Shaping an antibody interface on a bacterial GIY-YIG domain protein

A leucine on a beta strand offers its nonpolar side chain to the binder at this site on a bacterial GIY-YIG domain-containing protein. Around it lie charged and polar residues from neighboring strands, loops and a helix. The binder is an antibody Fv, numbered sequentially along each chain. All structures and binding outcomes here are computer predictions, not measurements.

Target: MAATCTWTGKSGLEYQYAIAKLPSSFTPGKGNYVYAKPGSPGKWIPVYIGEGELNDRADTSKHQQGVCIEERGATHFHWHARNGASRDDRRTEEQDLLGNYTNAYFPQGCNR

Starting design: VH: EVQLQQSGPELVKPGASVKMSCKASGYTDPSYYMHWVKQKPGQGLEWIGYIQAKYNLIKYNEKFKGKATLTSDKSSSTAYMELSSLTSEDSAVYYCARGELLDYWGQGTLVTVSA VL: DIVMTQSPATLSVTPGDRVSLSCRASQSVDDYLHWYRQKSHESPRLLIKYASTLASGIPSRFSGSGSGSDFTLSINSVEPEDVGVYYCQNIHKGIVTFGSGTKLEIK

The two are predicted to dock like this:
């Protein structure tokens, strides 16, 4: 069973993400994701929060913020497969997470 | 497109219980949140609670604790709400609505509590 | 608990009028304020999300503004199909709250 963690939105809703150590590869599929690095024990620091095609987004060489993500020291890719969700659903989850984890924004993280 | 189909109207006596359903089609990922909302005739919207089927995450409006019980069946993409110890104050239309923004709504289930 | 108060309770207008509906939250909700319209005998429909973003498929005559505790839904030229009850909504710490509602009707 793959390890998971919880990311909590500004709404108070909880989202469960699978944890993958970088580098990692994915089959094609849409989802939400967090590039992360370890914080204090049992906690994660978000480097970038996004949505899209997971196999492309997990590759920093293809990611628009890939240089920043590497410079901020992301070690893991947390992901939530959303093949049954619309883009609006994925963007809603992304916004909810960004609202609660403002340290994902530049300069601490890589979201703009 | 997501569609939410709710079970048909219920005519019930005071003191009884009723269990209604909300079946999702289209995007049926069990990680979405399903909300339930009450609307008495001619009145506004009142949130009852939500359930997230994948991890059985449930939250209730305190007003409805003990009145409403939310369950789900992941394999059929169906959410359920049971109302217990019915009174005339429970006569209303009950909606299911999906998502953080309650952006997809079922057609509603009319419950009438009549002596 | 967050309480949201809408005003006016009822608004009677002529087609073509510009109207504004108010929603006031009992504490700051930042931009976590959404608007719905419910036509007679129908389910509510999301119109505006996050105070000012139009939901998919919603006509551009609808707009939203505000942040914090005071919010406005505007319709720049009311059409007969806009008749219904308008609700604001917030979710905070997993608790969903609807406003009291504003009924929009045609004279």
């Amino acid at each position: 069973m793959a390890a998971t963690c919880t990311w909590t939105g500004k709404s108070g809703l909880e989202y469960q993400y699978a944890i993958a150590k970088l580098p990692s590869s994915f089959t094609p599929g849409k989802g939400n994701y967090v590039y992360a690095k370890p914080g204090s024990p049992g906690k994660w620091i978000p480097v970038y929060i996004g949505e899209g095609e997971l196999n492309d987004r997990a590759d920093t060489s293809k990611h628009q913020q890939g240089v920043c993500i590497e410079e901020r020291g992301a070690t893991h890719f947390h992901w939530h497969a959303r093949n049954g969700a619309s883009r609006d659903d994925r963007r809603t989850e992304e916004q909810d997470l960004l609202g609660n984890y403002t340290n994902a924004y530049f300069p601490q993280g890589c979201n703009r | 497109e997501v569609q939410l189909q709710q079970s048909g109207p219920e005519l019930v006596k005071p003191g009884a219980s009723v269990k209604m359903s909300c079946k999702a089609s289209g995007y049926t990922d069990p990680s979405y949140y399903m909300h339930w909302v009450k609307q008495k005739p001619g009145q506004g919207l009142e949130w009852i609670g939500y359930i997230q089927a994948k991890y059985n995450l449930i939250k209730y409006n305190e007003k409805f604790k003990g009145k409403a019980t939310l369950t789900s069946d992941k394999s059929s993409s169906t959410a359920y709400m049971e109302l217990s110890s019915l009174t005339s104050e429970d006569s209303a239309v009950y909606y299911c609505a999906r998502g953080e923004l309650l952006d997809y709504w079922g057609q509603g289930t009319l419950v009438t509590v009549s002596a | 608990d967050i309480v949201m108060t809408q005003s006016p309770a009822t608004l009677s207008v002529t087609p073509g009028d510009r109207v504004s509906l108010s929603c006031r939250a009992s504490q700051s909700v930042d931009d976590y304020l959404h608007w719905y319209r419910q036509k007679s005998h129908e389910s509510p429909r999301l119109l505006i999300k996050y105070a000012s973003t139009l939901a998919s498929g919603i006509p551009s005559r609808f707009s939203g503004s505000g942040s914090g505790s005071d919010f406005t839904l505007s319709i720049n030229s009311v059409e007969p199909e806009d008749v219904g009850v308008y609700y604001c909504q917030n979710i905070h710490k997993g608790i969903v709250t609807f406003g009291s509602g504003t009924k929009l009707e045609i004279k």

That leucine is target L13, and it initially touches heavy-chain Y33, Y50 and E100 and light-chain I91. Each round mutates the current lead, beginning with the starting design, and is compared with it.

Round 1 swaps in heavy-chain Y27Q with light-chain Y50M and K93V, leaving a weaker predicted binder. Heavy-chain position 27 loses its hold on target G84 and A85, and light-chain position 50 its faint contact with T92. The pose changes, and light-chain V93 meets target Y105 and F106 instead of S11. No single mutation can be blamed.

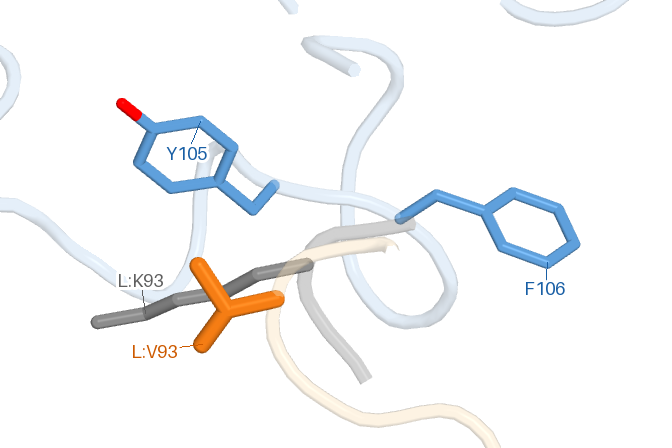
Light-chain K93V near target Y105 and F106, with the old binder laid onto the new pose, the old side chain gray, the new one orange and target residues blue. Each close-up shows one of several predicted models, with close polar atoms joined by dashes; only those that persist from model to model count as bonds in the text.

In round 2, heavy-chain E100L is likely an improvement. In CDR-H3, the glutamate lies against target S11, L13, T92 and D96 and hydrogen-bonds to Y15, but its negative charge sits close to that of D96. Leucine gives up the hydrogen bond and keeps the other contacts. Removing the repulsion and placing a nonpolar group beside L13 probably outweigh the loss. This variant becomes the current lead.

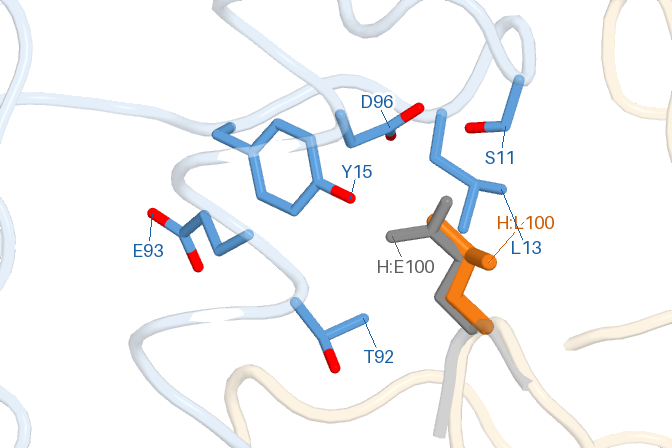
Heavy-chain E100L among target S11, L13, Y15, T92 and D96.

For round 3, the model suggests that light-chain Y32L leaves affinity much lower. The CDR-L1 tyrosine rests against target K10 and S11 and hydrogen-bonds to D96. Leucine, shorter and without a hydroxyl, retains only K10, and heavy-chain L100 also loses S11. New heavy-chain contacts with target Y15, Q16 and G84 apparently cannot compensate.

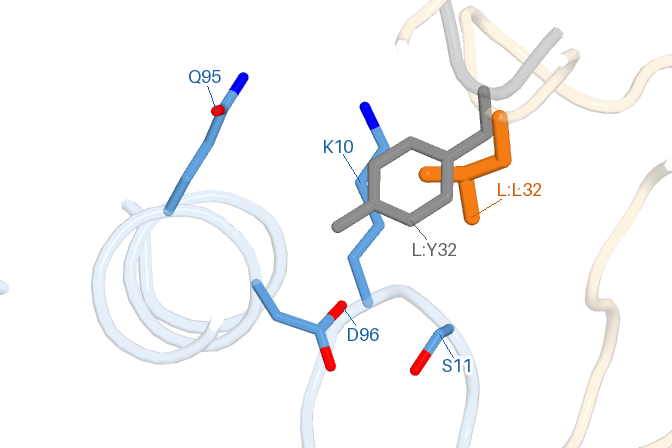
Light-chain Y32L beside target K10, S11 and D96.

Round 4 brings in heavy-chain Y33F and K54E with light-chain H92E, giving a stronger predicted binder. Heavy-chain F33 gives up a hydrogen bond to the backbone of target E14 but now touches Y15 as well as L13. Heavy-chain E54 hydrogen-bonds to target H80, where lysine had no lasting contact, while light-chain position 92 still only grazes S11. CDR-H1 also gains contacts with target G84 and S86. The credit cannot be divided, and all three mutations enter the current lead.

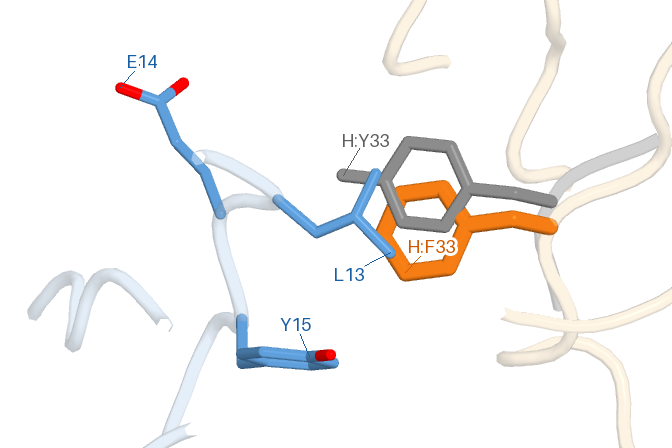
Heavy-chain Y33F beside target L13, E14 and Y15.

In round 5, light-chain I91T is likely a major setback. The CDR-L3 isoleucine touches target S11 and L13, whereas the smaller, more polar threonine reaches only S11. Lost nonpolar cover for L13 is the probable cause.

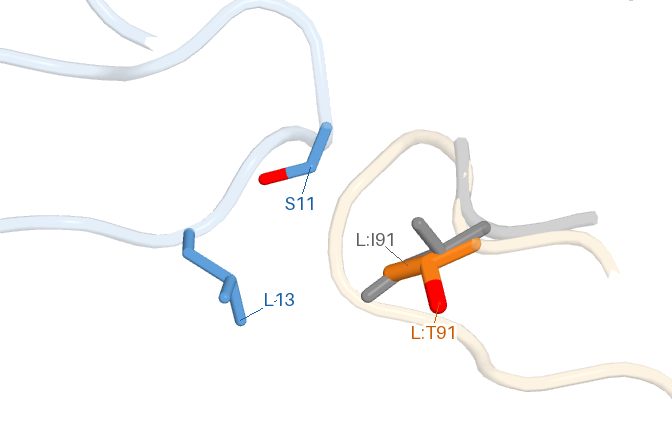
Light-chain I91T next to target S11 and L13.

In round 6, the model suggests that heavy-chain L100M lowers affinity. Both side chains touch target S11, L13, T92 and D96, so the contacts do not explain the drop. Branched leucine may simply fit better than flexible methionine.

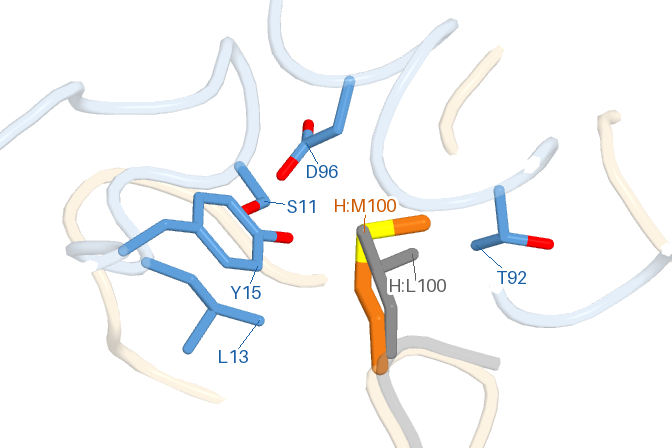
Heavy-chain L100M among target S11, L13, T92 and D96.

Swapping in heavy-chain F33L in round 7 is expected to leave a much weaker binder. Leucine keeps target L13 but misses Y15. Heavy-chain T28 also loses its backbone hydrogen bond with target G84, and heavy-chain L100 its contact with S11. Being nonpolar seems insufficient here without the breadth of an aromatic ring.

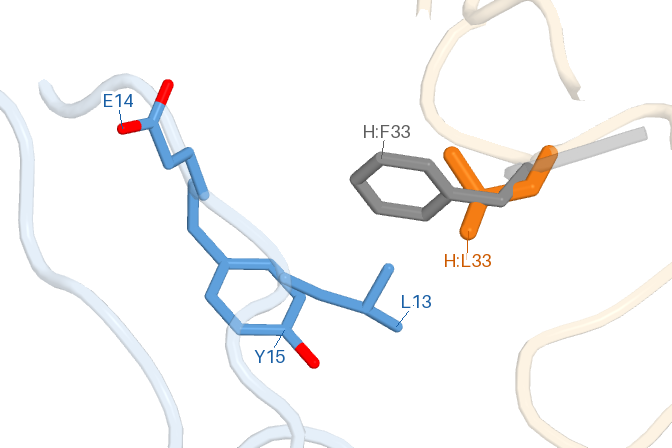
Heavy-chain F33L beside target L13 and Y15.

Round 8 combines heavy-chain Y27R and Y32W with light-chain I91D, likely a severe setback. The model cannot place this variant reliably, so its contacts are unknown. In the current lead, heavy-chain Y27 lies along target G84 to S86, and heavy-chain Y32 touches A85 and hydrogen-bonds to D89. A charge at light-chain position 91 seems ill suited to target L13, but any of the mutations could contribute.

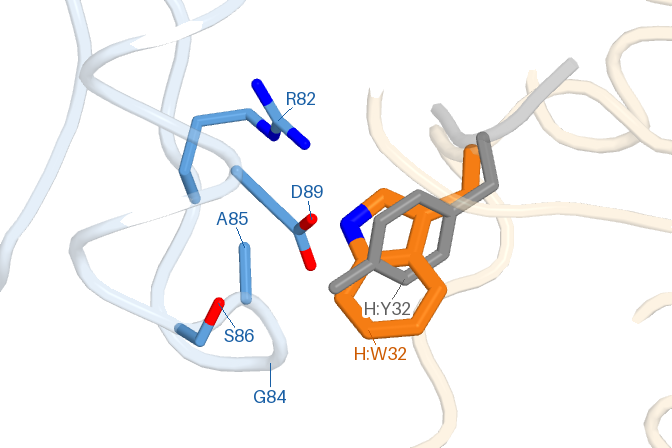
Heavy-chain Y32W, laid onto the earlier design's pose, near target A85, S86 and D89.

For round 9, the model suggests that heavy-chain Y27R and L101F with light-chain G94A leave affinity about where it was. Heavy-chain R27 trades target G84 and A85 for a salt bridge with D89 while keeping S86, and heavy-chain T28 loses its bond to G84. Heavy-chain F101 touches target T92 as leucine did. Light-chain A94 keeps the backbone bond to target S11 and adds contact with G12. Gains and losses may cancel, and the current lead stands.

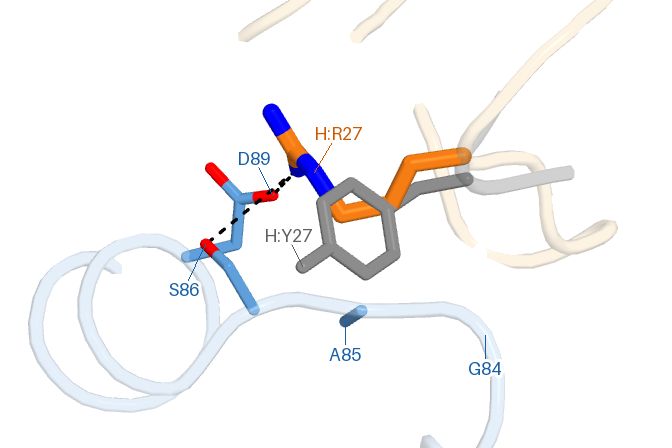
Heavy-chain Y27R near target G84, A85, S86 and D89.

Swapping in heavy-chain D29N in round 10 leaves a much weaker predicted binder. The CDR-H1 aspartate forms a salt bridge with target R82 and touches G84. Asparagine, similar in size but neutral, instead hydrogen-bonds to the backbone of N83. Heavy-chain Y27 and T28 lose contacts with target S86 and G84, suggesting that the charge helps seat the whole loop.

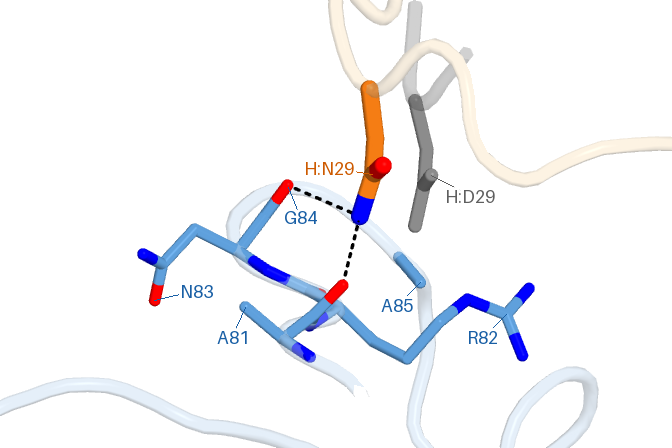
Heavy-chain D29N beside target R82, N83 and G84.

In round 11, heavy-chain L100D with light-chain Y50M and K93S is likely a major setback. No dependable pose emerges. Aspartate would return negative charge to the neighborhood of target D96 and remove nonpolar contact with L13. That is a plausible cause, though the light-chain mutations, at positions facing target T92 and S11, may share the blame.

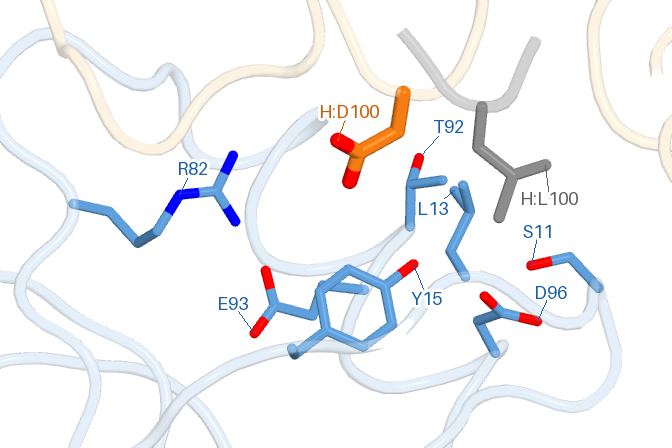
Heavy-chain L100D with target S11, L13, T92 and D96.

In round 12, the model suggests that light-chain D31E leaves affinity far lower. The CDR-L1 aspartate only brushes target K10, and the longer glutamate makes no lasting contact. Neighboring light-chain D30 stops resting against K10, and heavy-chain Y27 and T28 lose contacts with target S86 and G84. So small a direct contact hardly explains the drop, which may reflect a wider shift in fit.

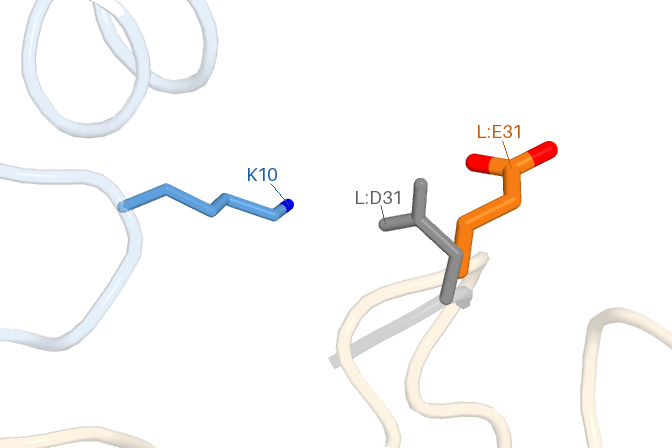
Light-chain D31E near target K10.

Swapping in heavy-chain S31A in round 13 gives a stronger predicted binder. The CDR-H1 serine touches target H80 and hydrogen-bonds to R82, whereas alanine simply rests against R82. The contacts alone do not account for the gain, though a methyl group may suit the arginine's hydrocarbon stem. The mutation joins the current lead.

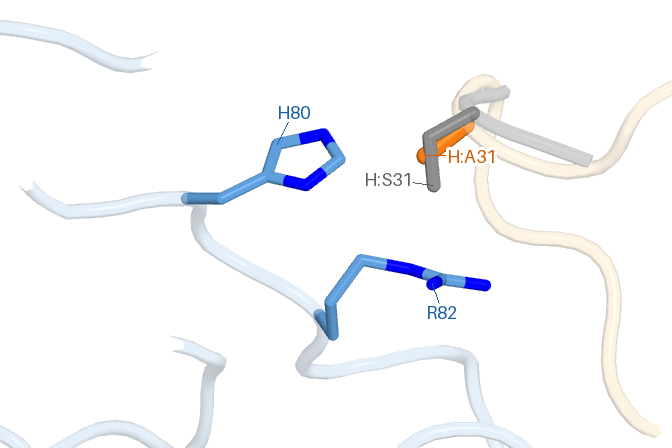
Heavy-chain S31A beside target H80 and R82.

In round 14, heavy-chain Y27W, D29N and Y50R together are likely a severe setback. The variant's position on the target is uncertain. In the current lead, heavy-chain Y27 and D29 hold the target loop from R82 to S86, and heavy-chain Y50 touches L13. D29N is already predicted to be costly alone, so little can be concluded about the other two.

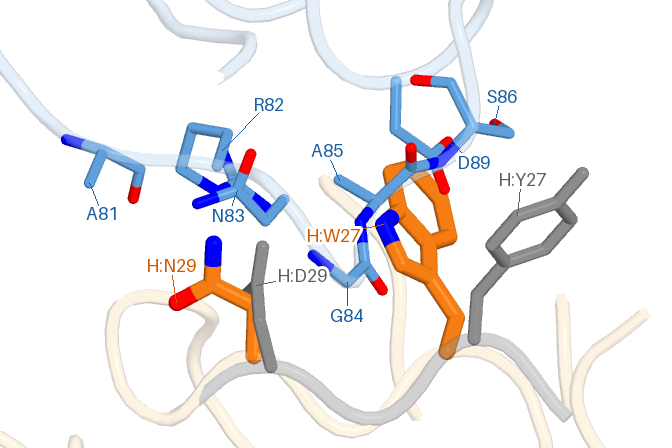
Heavy-chain D29N and Y27W, laid onto the earlier design's pose, along target R82 to S86.

For round 15, the model suggests that heavy-chain Y27S, Y32H and L100Y leave affinity much lower. Heavy-chain S27 only skims target G84, and H32 keeps D89 but loses A85 and S86. Heavy-chain Y100 keeps target L13 and T92, trades S11 and D96 for Y15, D89 and E93, and hydrogen-bonds to R82 and E93. Heavy-chain T28 and D29 lose their backbone bonds with G84. The new contacts apparently cannot offset the losses, though no mutation is isolated.

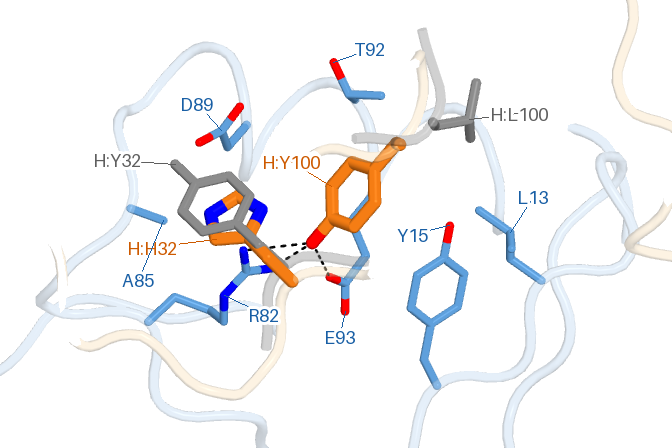
Heavy-chain L100Y and Y32H among target L13, Y15, R82, D89 and E93.

Swapping in heavy-chain F33D in round 16 is expected to leave a much weaker binder. Aspartate touches target L13 but loses Y15 and brings charge to a nonpolar surface. Other heavy-chain residues gain contacts with target E14, D89 and T92 but lose some with S11, G84 and S86. As with F33L, the missing ring seems to matter.

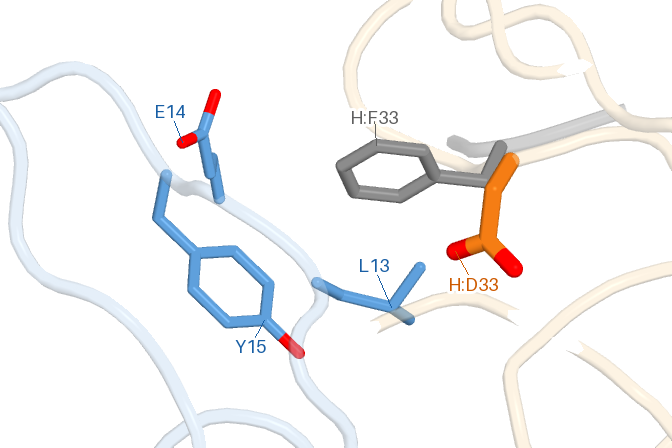
Heavy-chain F33D beside target L13, E14 and Y15.

The best design is the lead from round 13, carrying heavy-chain S31A, Y33F, K54E and E100L and light-chain H92E. It is predicted to bind far better than the start, with a confidently modelled interface.

Final design: VH: EVQLQQSGPELVKPGASVKMSCKASGYTDPAYFMHWVKQKPGQGLEWIGYIQAEYNLIKYNEKFKGKATLTSDKSSSTAYMELSSLTSEDSAVYYCARGLLLDYWGQGTLVTVSA VL: DIVMTQSPATLSVTPGDRVSLSCRASQSVDDYLHWYRQKSHESPRLLIKYASTLASGIPSRFSGSGSGSDFTLSINSVEPEDVGVYYCQNIEKGIVTFGSGTKLEIK

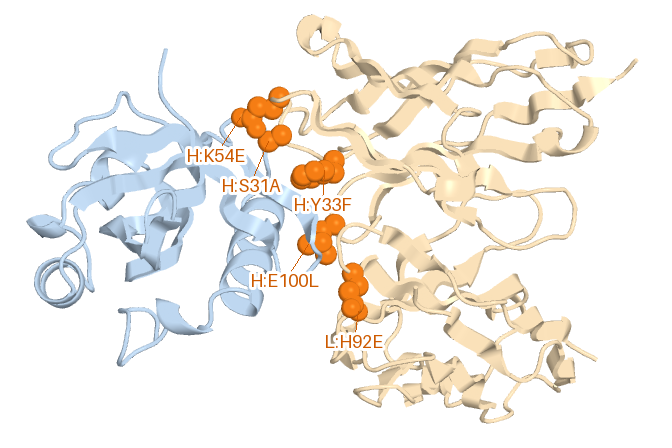
The final complex, with the target pale blue, the binder pale orange and side chains that differ from the start as orange spheres.

The predictions favor a well-fitted nonpolar cover for target L13: an aromatic ring at heavy-chain position 33, leucine at heavy-chain 100 and isoleucine at light-chain 91, alongside heavy-chain Y50. Around this core they favor matched polar partners, with heavy-chain D29 for target R82, light-chain Y32 for D96, and light-chain D30 and D31 for K10. Alanine is preferred to serine at heavy-chain 31. Heavy-chain Y27 and Y32 line the target from G84 to S86 and at D89, and heavy-chain E54 meets H80, although none is tested alone.

The predictions disfavor negative charge beside target D96, smaller or charged side chains against L13, and loss of the salt bridge to R82. Even conservative substitutions, such as methionine at heavy-chain 100 or glutamate at light-chain 31, lower predicted affinity, so this site appears to demand the right shape as well as the right chemistry.